# Designing a minibinder for a Fusarium NAD(P)-binding protein

The binder covered a surface of the target made up of the exposed edge of a β-sheet and an adjoining, largely hydrophobic patch of strands and helices. The target was an NAD(P)-binding domain-containing protein from Fusarium, possibly represented here by a single domain.

Target sequence: MAPHITVVPASTRVGTETIRWLLASSEKPLVRGIYRDTSKCPAEYTNTYNFEAVKGDVEIGDVLDFTGSDAVLYVPPPTYEKKMDLADWARQTATNVKDALHRASVKRLVILSGLGSQHVRGVGLACLNHETDQILDDALPDVTILQCTHFLEEFNRL

Starting binder, 63 residues: QTYRVYIDYSGGVVTIIITRRPDGGDDDEIVAEIRILAKNADDPLAVLIKLIVLFLFLLFKNN

The two are predicted to dock like this:
């Protein structure tokens, strides 16, 4: 049985690259990309039998559809230019993701995080990652948190 | 269980440390440590994506 993998948000650089690698994999997984705006989906994905782009928004938890997913990749997004406390944003969006994961009985979560996420209520991405990890750390039977020291600058170039 | 994957790309070496905290456990245990000379490593994004994909598939590799 082909694994079902959902990536959310799918339009991030990490999300987009992960989908590319998944679709090239010999495992031929079924891949769902969740986009706030599906026009952001690269056209090359629409030529693949095992891919679907679905509209969804982590801010609006009821519309997050992880149905059928065996595993989910979560790339915590920023506040989308809204005037919101970043810690409150992180808690709100991570809770929405947690609830959607539970509704769909997902077993495995992979989270993109960063250095310092385990330490301090901080500023910027460290705060986003810290609050997200706190809520999702034990949300499912299998959780993986990837913490990278230098990748954030690489991902923000361009 | 909860895995943490630490990736440091500095000092001419890529270091990957994987820890695991069992359900109900108090402490993380190191289950892998990999060090690659940076000139022999993929670029940082490729390393990250390979690890993401590895852990997304982990259950299916054991079945």
């Amino acid at each position: 049985m082909a694994p079902h993998i959902t990536v959310v948000p799918a339009s991030t650089r990490v999300g987009t690259e992960t989908i590319r690698w998944l679709l090239a994999s010999s495992e031929k997984p079924l891949v769902r990309g969740i986009y706030r705006d599906t026009s952001k989906c690269p056209a090359e994905y629409t030529n693949t039998y095992n891919f679907e782009a679905v509209k969804g928004d982590v801010e609006i938890g009821d519309v997050l559809d992880f149905t059928g997913s065996d595993a989910v990749l979560y790339v915590p997004p920023p506040t989308y230019e809204k005037k919101m406390d970043l810690a409150d944003w992180a808690r709100q969006t991570a809770t929405n993701v947690k609830d959607a994961l539970h509704r769909a009985s997902v077993k495995r979560l992979v989270i993109l995080s960063g250095l310092g996420s385990q330490h301090v209520r901080g500023v910027g991405l460290a705060c986003l990652n810290h609050e997200t990890d706190q809520i999702l750390d034990d949300a499912l039977p299998d959780v993986t948190i990837l913490q990278c020291t230098h990748f954030l600058e690489e991902f923000n170039r361009l | 269980q909860t895995y943490r994957v630490y990736i440091d790309y500095s000092g001419g070496v890529v270091t990957i440390i994987i820890t695991r905290r069992p359900d109900g456990g108090d402490d993380d245990e190191i289950v892998a440590e990999i060090r690659i000379l940076a000139k022999n490593a993929d670029d940082p994004l490729a390393v990250l994506i390979k690890l993401i994909v590895l852990f997304l598939f982990l259950l299916f590799k054991n079945n």

The binder's first strand paired with the target's edge strand, roughly Val143 to Thr149, while its helix lay across the patch. All structures and binding changes were predicted computationally, and none was confirmed by measurement. Each mutant was built from, and compared with, the best design so far, called the incumbent.

## 1. I7L, F55M and F60I

The predicted effect of I7L, F55M and F60I on binding was essentially nil. Binder Leu7 kept its backbone pairing but lost target Cys148. Binder Met55 gave up a backbone hydrogen bond to target Arg108, and Ile60 traded target Asp70 for Arg108. The starting design remained the incumbent.

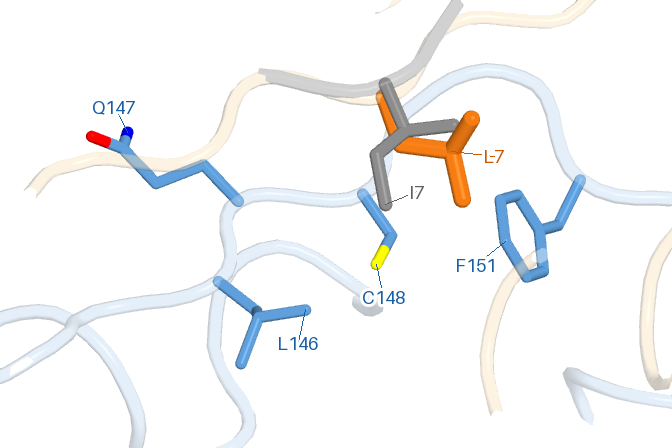
I7L near target Leu146, Gln147, Cys148 and Phe151, with the old side chain gray, the new one orange and target residues blue. The close-ups each come from a single predicted structure, whose polar contacts are dashed; the text follows the consensus of the predictions, so the two can differ.

## 2. I49N, I52M and F57Y

With I49N, I52M and F57Y introduced, predicted affinity fell. In the binder's helix, Asn49 hydrogen-bonded to target Thr18 but left Val14, which Met52 now reached, and Tyr57 lost target Ser25. Adding polar groups to a greasy face may have been costly, though no single replacement could be blamed.

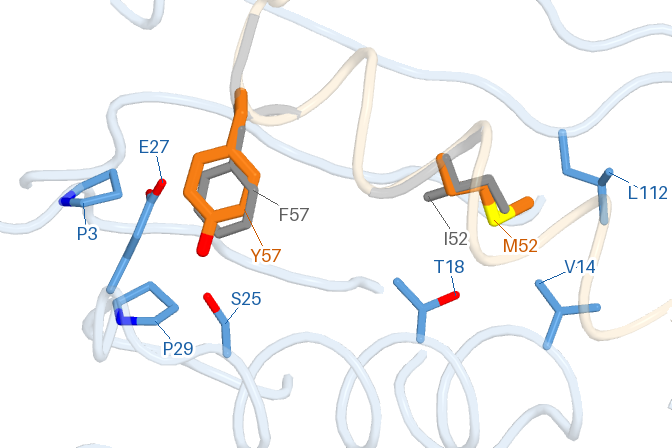
F57Y and I52M with target Pro3, Val14, Thr18, Ser25, Glu27 and Pro29.

## 3. R4S, V5P and I49T

In this binder, R4S, V5P and I49T sharply reduced predicted binding. No reliable bound arrangement emerged. Binder Arg4 had formed a salt bridge with target Asp137, and Val5 had paired with target Ile145 and Gln147. Proline lacks the amide hydrogen needed for such pairing, making it a plausible culprit among the three.

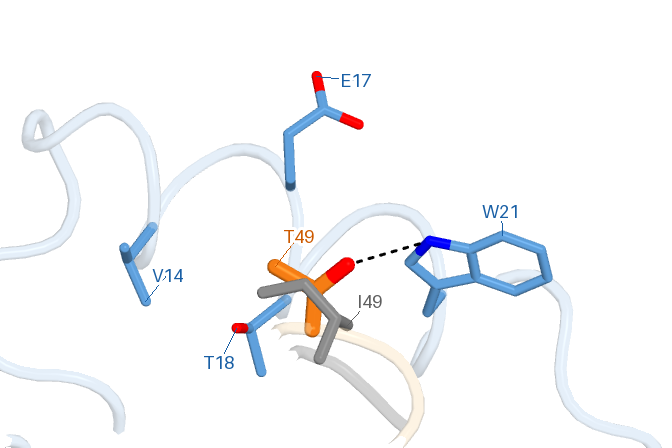
I49T beside target Val14, Glu17, Thr18 and Trp21.

## 4. R4E, V5Q and L59Y

According to the prediction, the R4E, V5Q and L59Y mutant bound far worse than the incumbent. The binder shifted: Glu4 lost the salt bridge, Gln5 had no lasting contact, and its Thr15 now paired with target Thr149. Binder Tyr59 only grazed the target. Reversing a charge near target Asp137 and making position 5 polar could each have destabilized the original pairing.

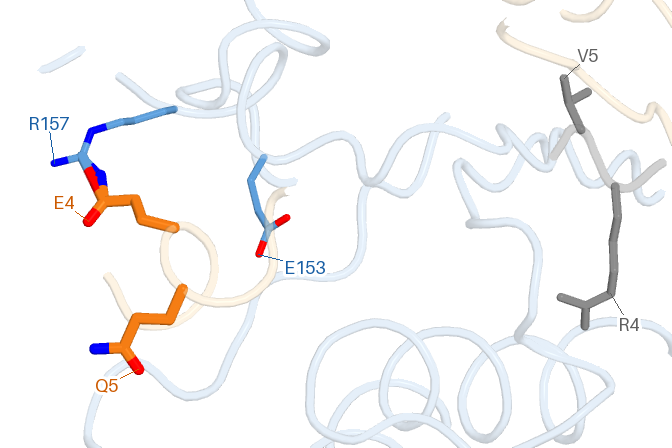
R4E and V5Q near target Glu153 and Arg157, with the old binder laid onto the new pose.

## 5. L45F

L45F yielded a binder predicted to be about equivalent to the incumbent. Binder Leu45 had rested against target Arg13 and Phe155, and the larger ring also reached Val14 and Glu17. The site evidently had room, but the extra contact earned nothing, and Leu45 stayed.

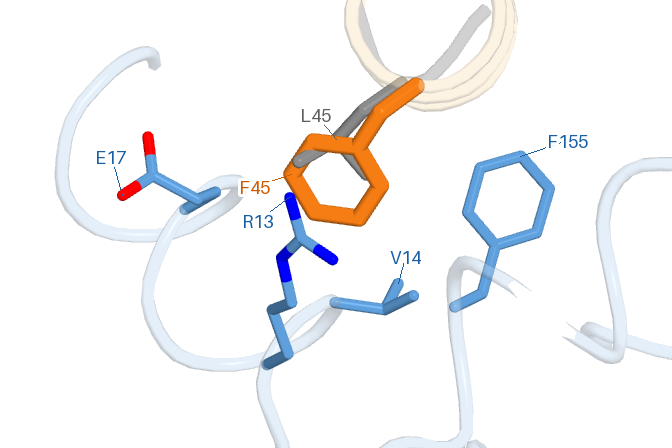
L45F among target Arg13, Val14, Glu17 and Phe155.

## 6. Q1M, F55M and L56I

For Q1M, F55M and L56I, the predicted direction of binding was downward. Binder Leu56 had nestled among target Ile5, Leu22, Leu73 and Val110, whereas Ile56 touched only Ile5, suggesting that a β-branched side chain fitted this pocket poorly. Binder Met1 and Met55 also lost hydrogen bonds, to target Asp142 and Arg108 respectively, so the cause was not isolated.

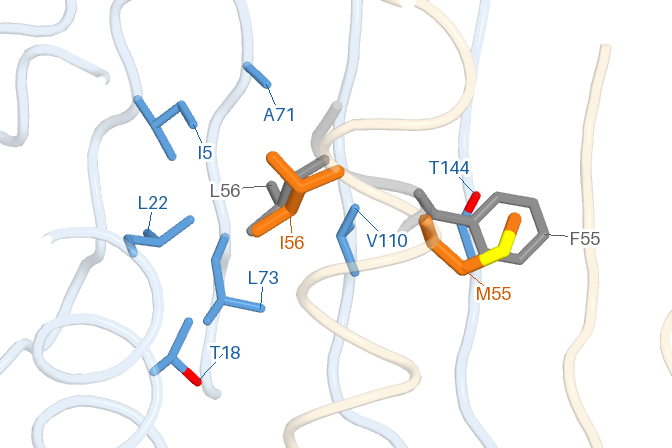
L56I and F55M with target Ile5, Leu22, Leu73, Val110 and Thr144.

## 7. Q1M, P44F and L59M

Once Q1M, P44F and L59M were introduced, computed affinity rose. Binder Pro44 had touched target Phe151, and Phe44 added Phe155, plausibly a favorable aromatic contact. Binder Met1 kept its backbone pairing without the bond to target Asp142, Met59 made no persistent contact, and Arg4 switched from target Asp137 to Asp133. The credit belonged to the set, which became the incumbent.

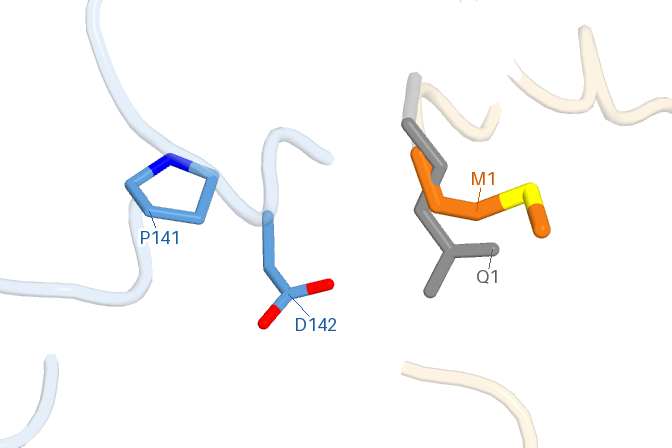
Q1M next to target Pro141 and Asp142.

## 8. T2L

T2L boosted predicted binding. Binder Thr2, in the first strand, had hydrogen-bonded to the backbone of target Asp137. Leucine instead lay against Asp137, Val143 and Ile145. Covering those nonpolar side chains on the target's edge strand was probably worth more than the hydrogen bond. This mutant became the incumbent.

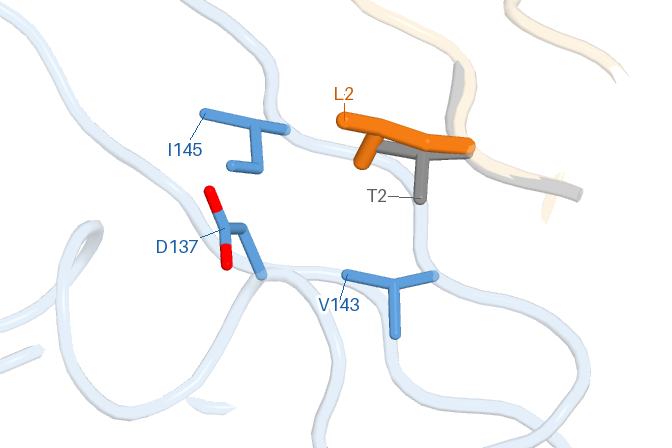
T2L against target Asp137, Val143 and Ile145.

## 9. L2M, V5R and A41V

The L2M, V5R and A41V mutant was predicted to bind far worse than the incumbent. The binder moved, Met2 and Arg5 lost steady contact, and its Met1 and Tyr3 came unpaired from target Val143. Binder Val41 merely brushed target Arg13. A charge where Val5 had met target Leu146 was one likely cause.

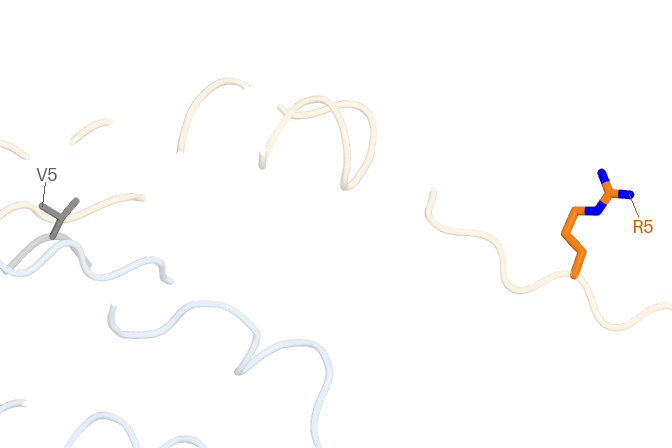
V5R, with the old binder laid onto the new pose and no target residue close enough to draw.

## 10. D8T, L45Y and L51Q

Together, D8T, L45Y and L51Q gave a binder whose modelled affinity roughly matched the incumbent's. Binder Thr8 lost a hydrogen bond to target Thr149, while Tyr45 bonded to the backbone of target Arg13 and Val14. Binder position 51 scarcely met target Leu146 before or after. Gains and losses may have cancelled, and none of the replacements was kept.

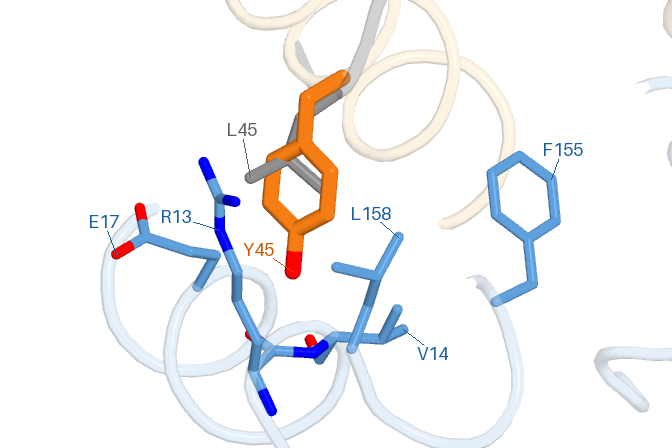
L45Y with target Arg13, Val14, Glu17, Phe155 and Leu158.

## 11. V53I

With V53I, predicted binding moved in neither direction. Binder Val53 had touched Leu22 in a target helix, and the longer isoleucine reached Trp21 too. Valine apparently filled the space well enough, and it was retained.

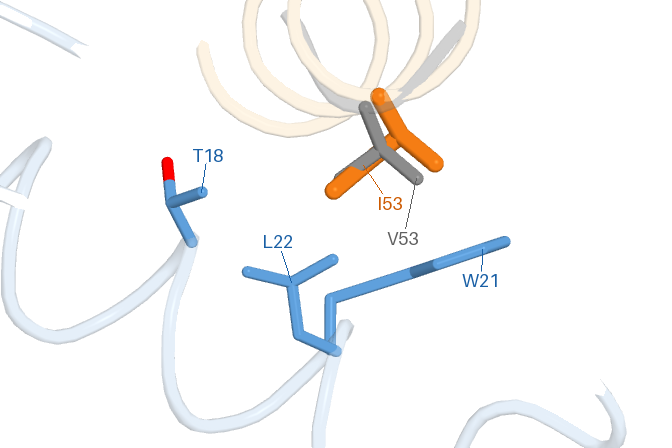
V53I beside target Thr18, Trp21 and Leu22.

## 12. I7L, A41D and M59Q

After I7L, A41D and M59Q, predicted affinity held steady. Binder Leu7 reproduced isoleucine's backbone bonds and its contacts with target Leu146 and Cys148, as might be expected of a close isomer. Binder Asp41 sat near the like charge of target Glu154, and Gln59 kept target Arg108 but lost Asp142. The incumbent stood.

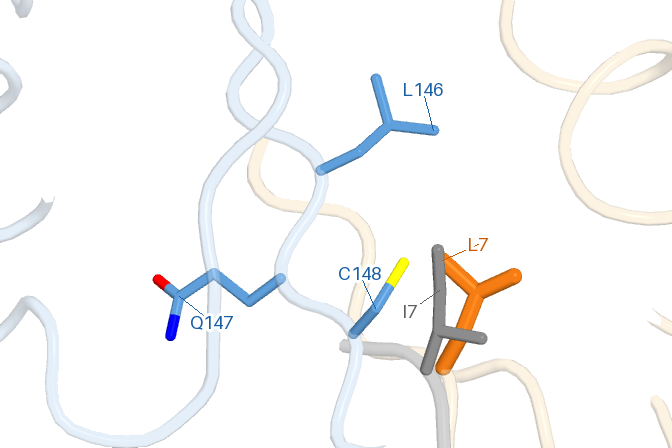
I7L along target Leu146, Gln147 and Cys148.

## 13. F60I

F60I did not appreciably alter predicted binding. Near the end of the binder's helix, Phe60 had touched target Pro3 and Asp70, and isoleucine kept only Pro3. The ring seemed dispensable at this rim of the interface, although it stayed in the incumbent.

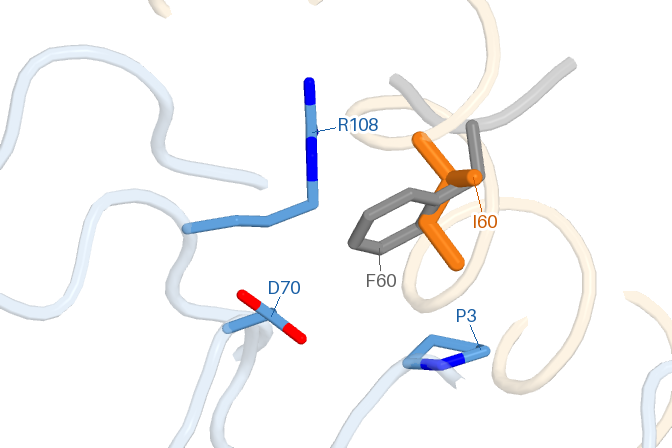
F60I near target Pro3, Asp70 and Arg108.

## 14. L45D, I52V and L56M

The prediction placed the L45D, I52V and L56M mutant far below the incumbent in binding. Binder Asp45 formed a salt bridge with target Arg13, but lost Phe155 and approached the negative Glu154. Binder Val52 and Met56 kept their old partners and gained others, so their contacts did not explain the drop. The new charge was a reasonable but unproven suspect.

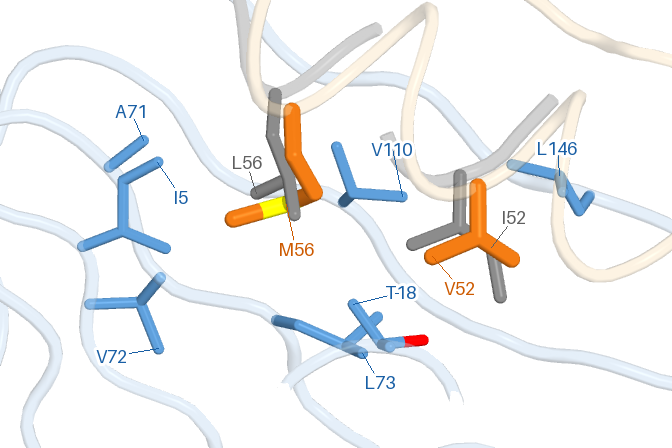
L56M and I52V with target Ile5, Thr18, Ala71, Val72, Leu73 and Val110.

## 15. L45F

L45F, applied to the updated incumbent, again yielded a binder of about equal predicted affinity. The ring kept target Arg13 and gained Val14 and Glu17, this time leaving Phe155. Added bulk here appeared tolerable but unhelpful, and it was not adopted.

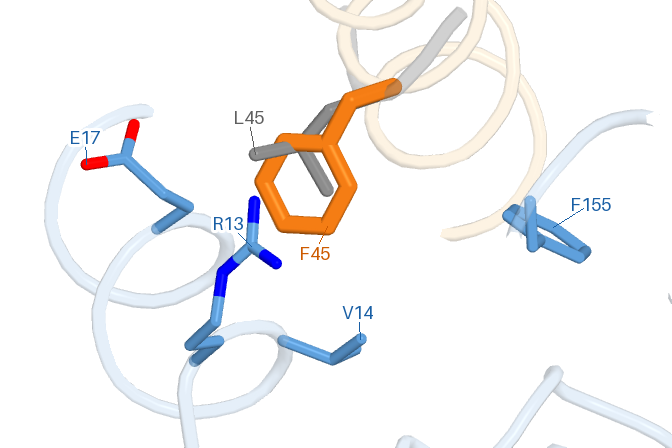
L45F with target Arg13, Val14, Glu17 and Phe155.

## 16. A41D

For A41D alone, predicted binding showed no clear change. Binder Ala41 had only skimmed target Leu152, Glu154 and Phe155, and aspartate settled against Phe155. This peripheral helix position was perhaps exposed enough to carry a charge. Alanine remained.

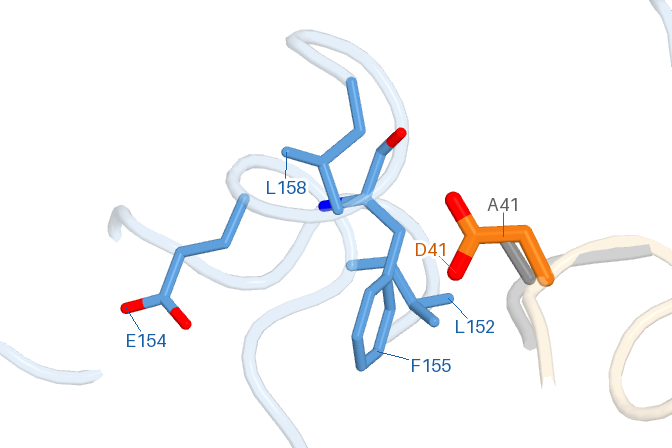
A41D near target Leu152, Glu154, Phe155 and Leu158.

## 17. A41Y, F44I and L58Y

With A41Y, F44I and L58Y in place, computed affinity stayed level. Binder Ile44 lost phenylalanine's contact with target Phe155, while Tyr41 and Tyr58 turned glancing contacts with target Glu154 and Arg108 into closer ones. Either these compensated or Phe44 mattered less than its contacts suggested. The incumbent was unchanged.

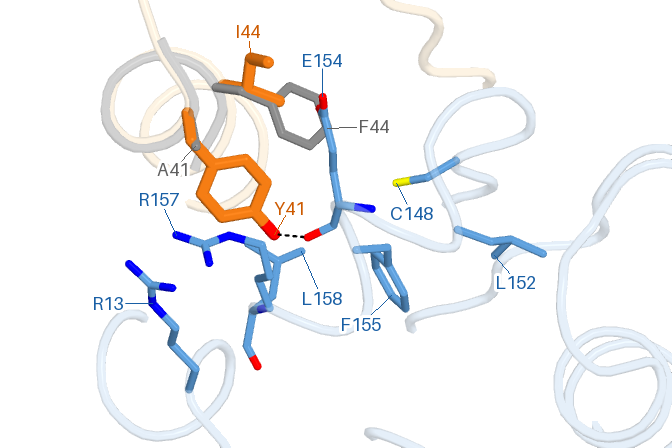
A41Y and F44I with target Cys148, Leu152, Glu154 and Phe155.

## 18. V5R

V5R by itself greatly reduced predicted binding. Binder Arg5 lost both the pairing with target Ile145 and Gln147 and the contact with Leu146. The binder's first three residues also lost contacts with target Val143 or Thr144. A long, charged side chain probably could not occupy valine's nonpolar site, which alone could account for the fall in mutant 9. Val5 was retained.

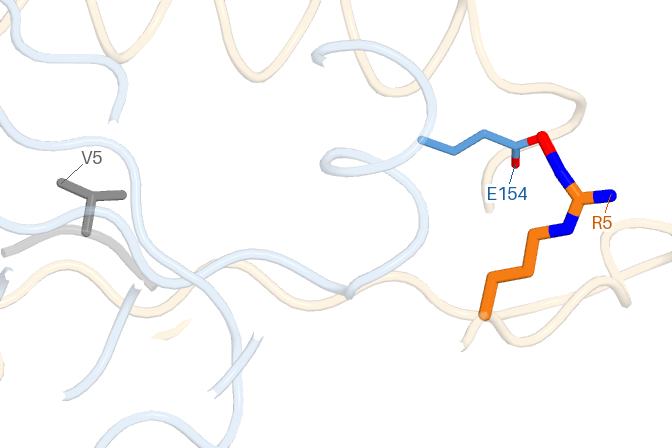
V5R near target Glu154, with the old binder laid onto the new pose.

## The final design and what the target wanted

Mutant 8, carrying Q1M, T2L, P44F and L59M, was the best overall. It was predicted to bind far better than the starting design, with a confidently modelled interface.

Final binder: MLYRVYIDYSGGVVTIIITRRPDGGDDDEIVAEIRILAKNADDFLAVLIKLIVLFLFLMFKNN

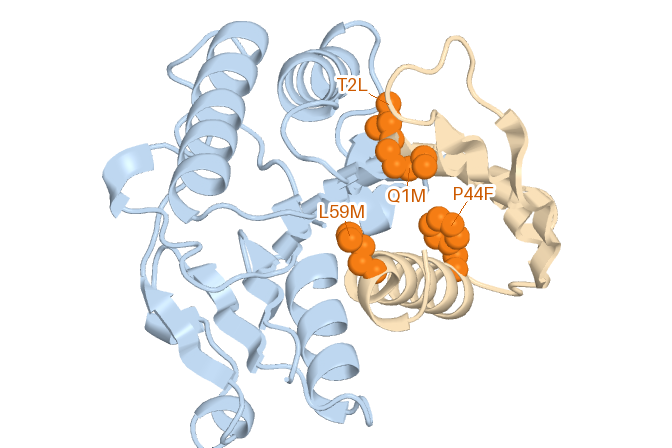
The final complex, with the target pale blue, the binder pale orange and side chains that differ from the start as orange spheres.

The predictions favored an unbroken binder strand, positions 1 to 7, paired with the target from Pro141 to Thr149. Compact, nonpolar Val5 against target Leu146 was the clearest requirement: every mutant that replaced it fared far worse, although only arginine was tested alone. Binder Leu2 over target Val143 and Ile145 was the only gain traced to one replacement. Binder Arg4 complemented target Asp137, and position 7 accepted isoleucine or leucine.

On the binder's helix, the predictions favored a hydrophobic face: Leu45 or an aromatic near target Arg13, Ile49 against target Val14 and Trp21, and Ile52, Val53, Leu56 and Phe57 over the patch around target Ile5, Leu22 and Leu73. Binder Phe44 belonged to an improving set but was not shown to be essential. Binder positions 41, 55, 58, 59 and 60 appeared forgiving, and extra bulk at 45 or 53 brought no benefit.

The predictions argued most strongly against a charge at binder position 5. On weaker evidence from combined replacements, they also disfavored proline or glutamine there, the loss of Arg4, aspartate at 45, polar side chains at 49 and isoleucine at 56.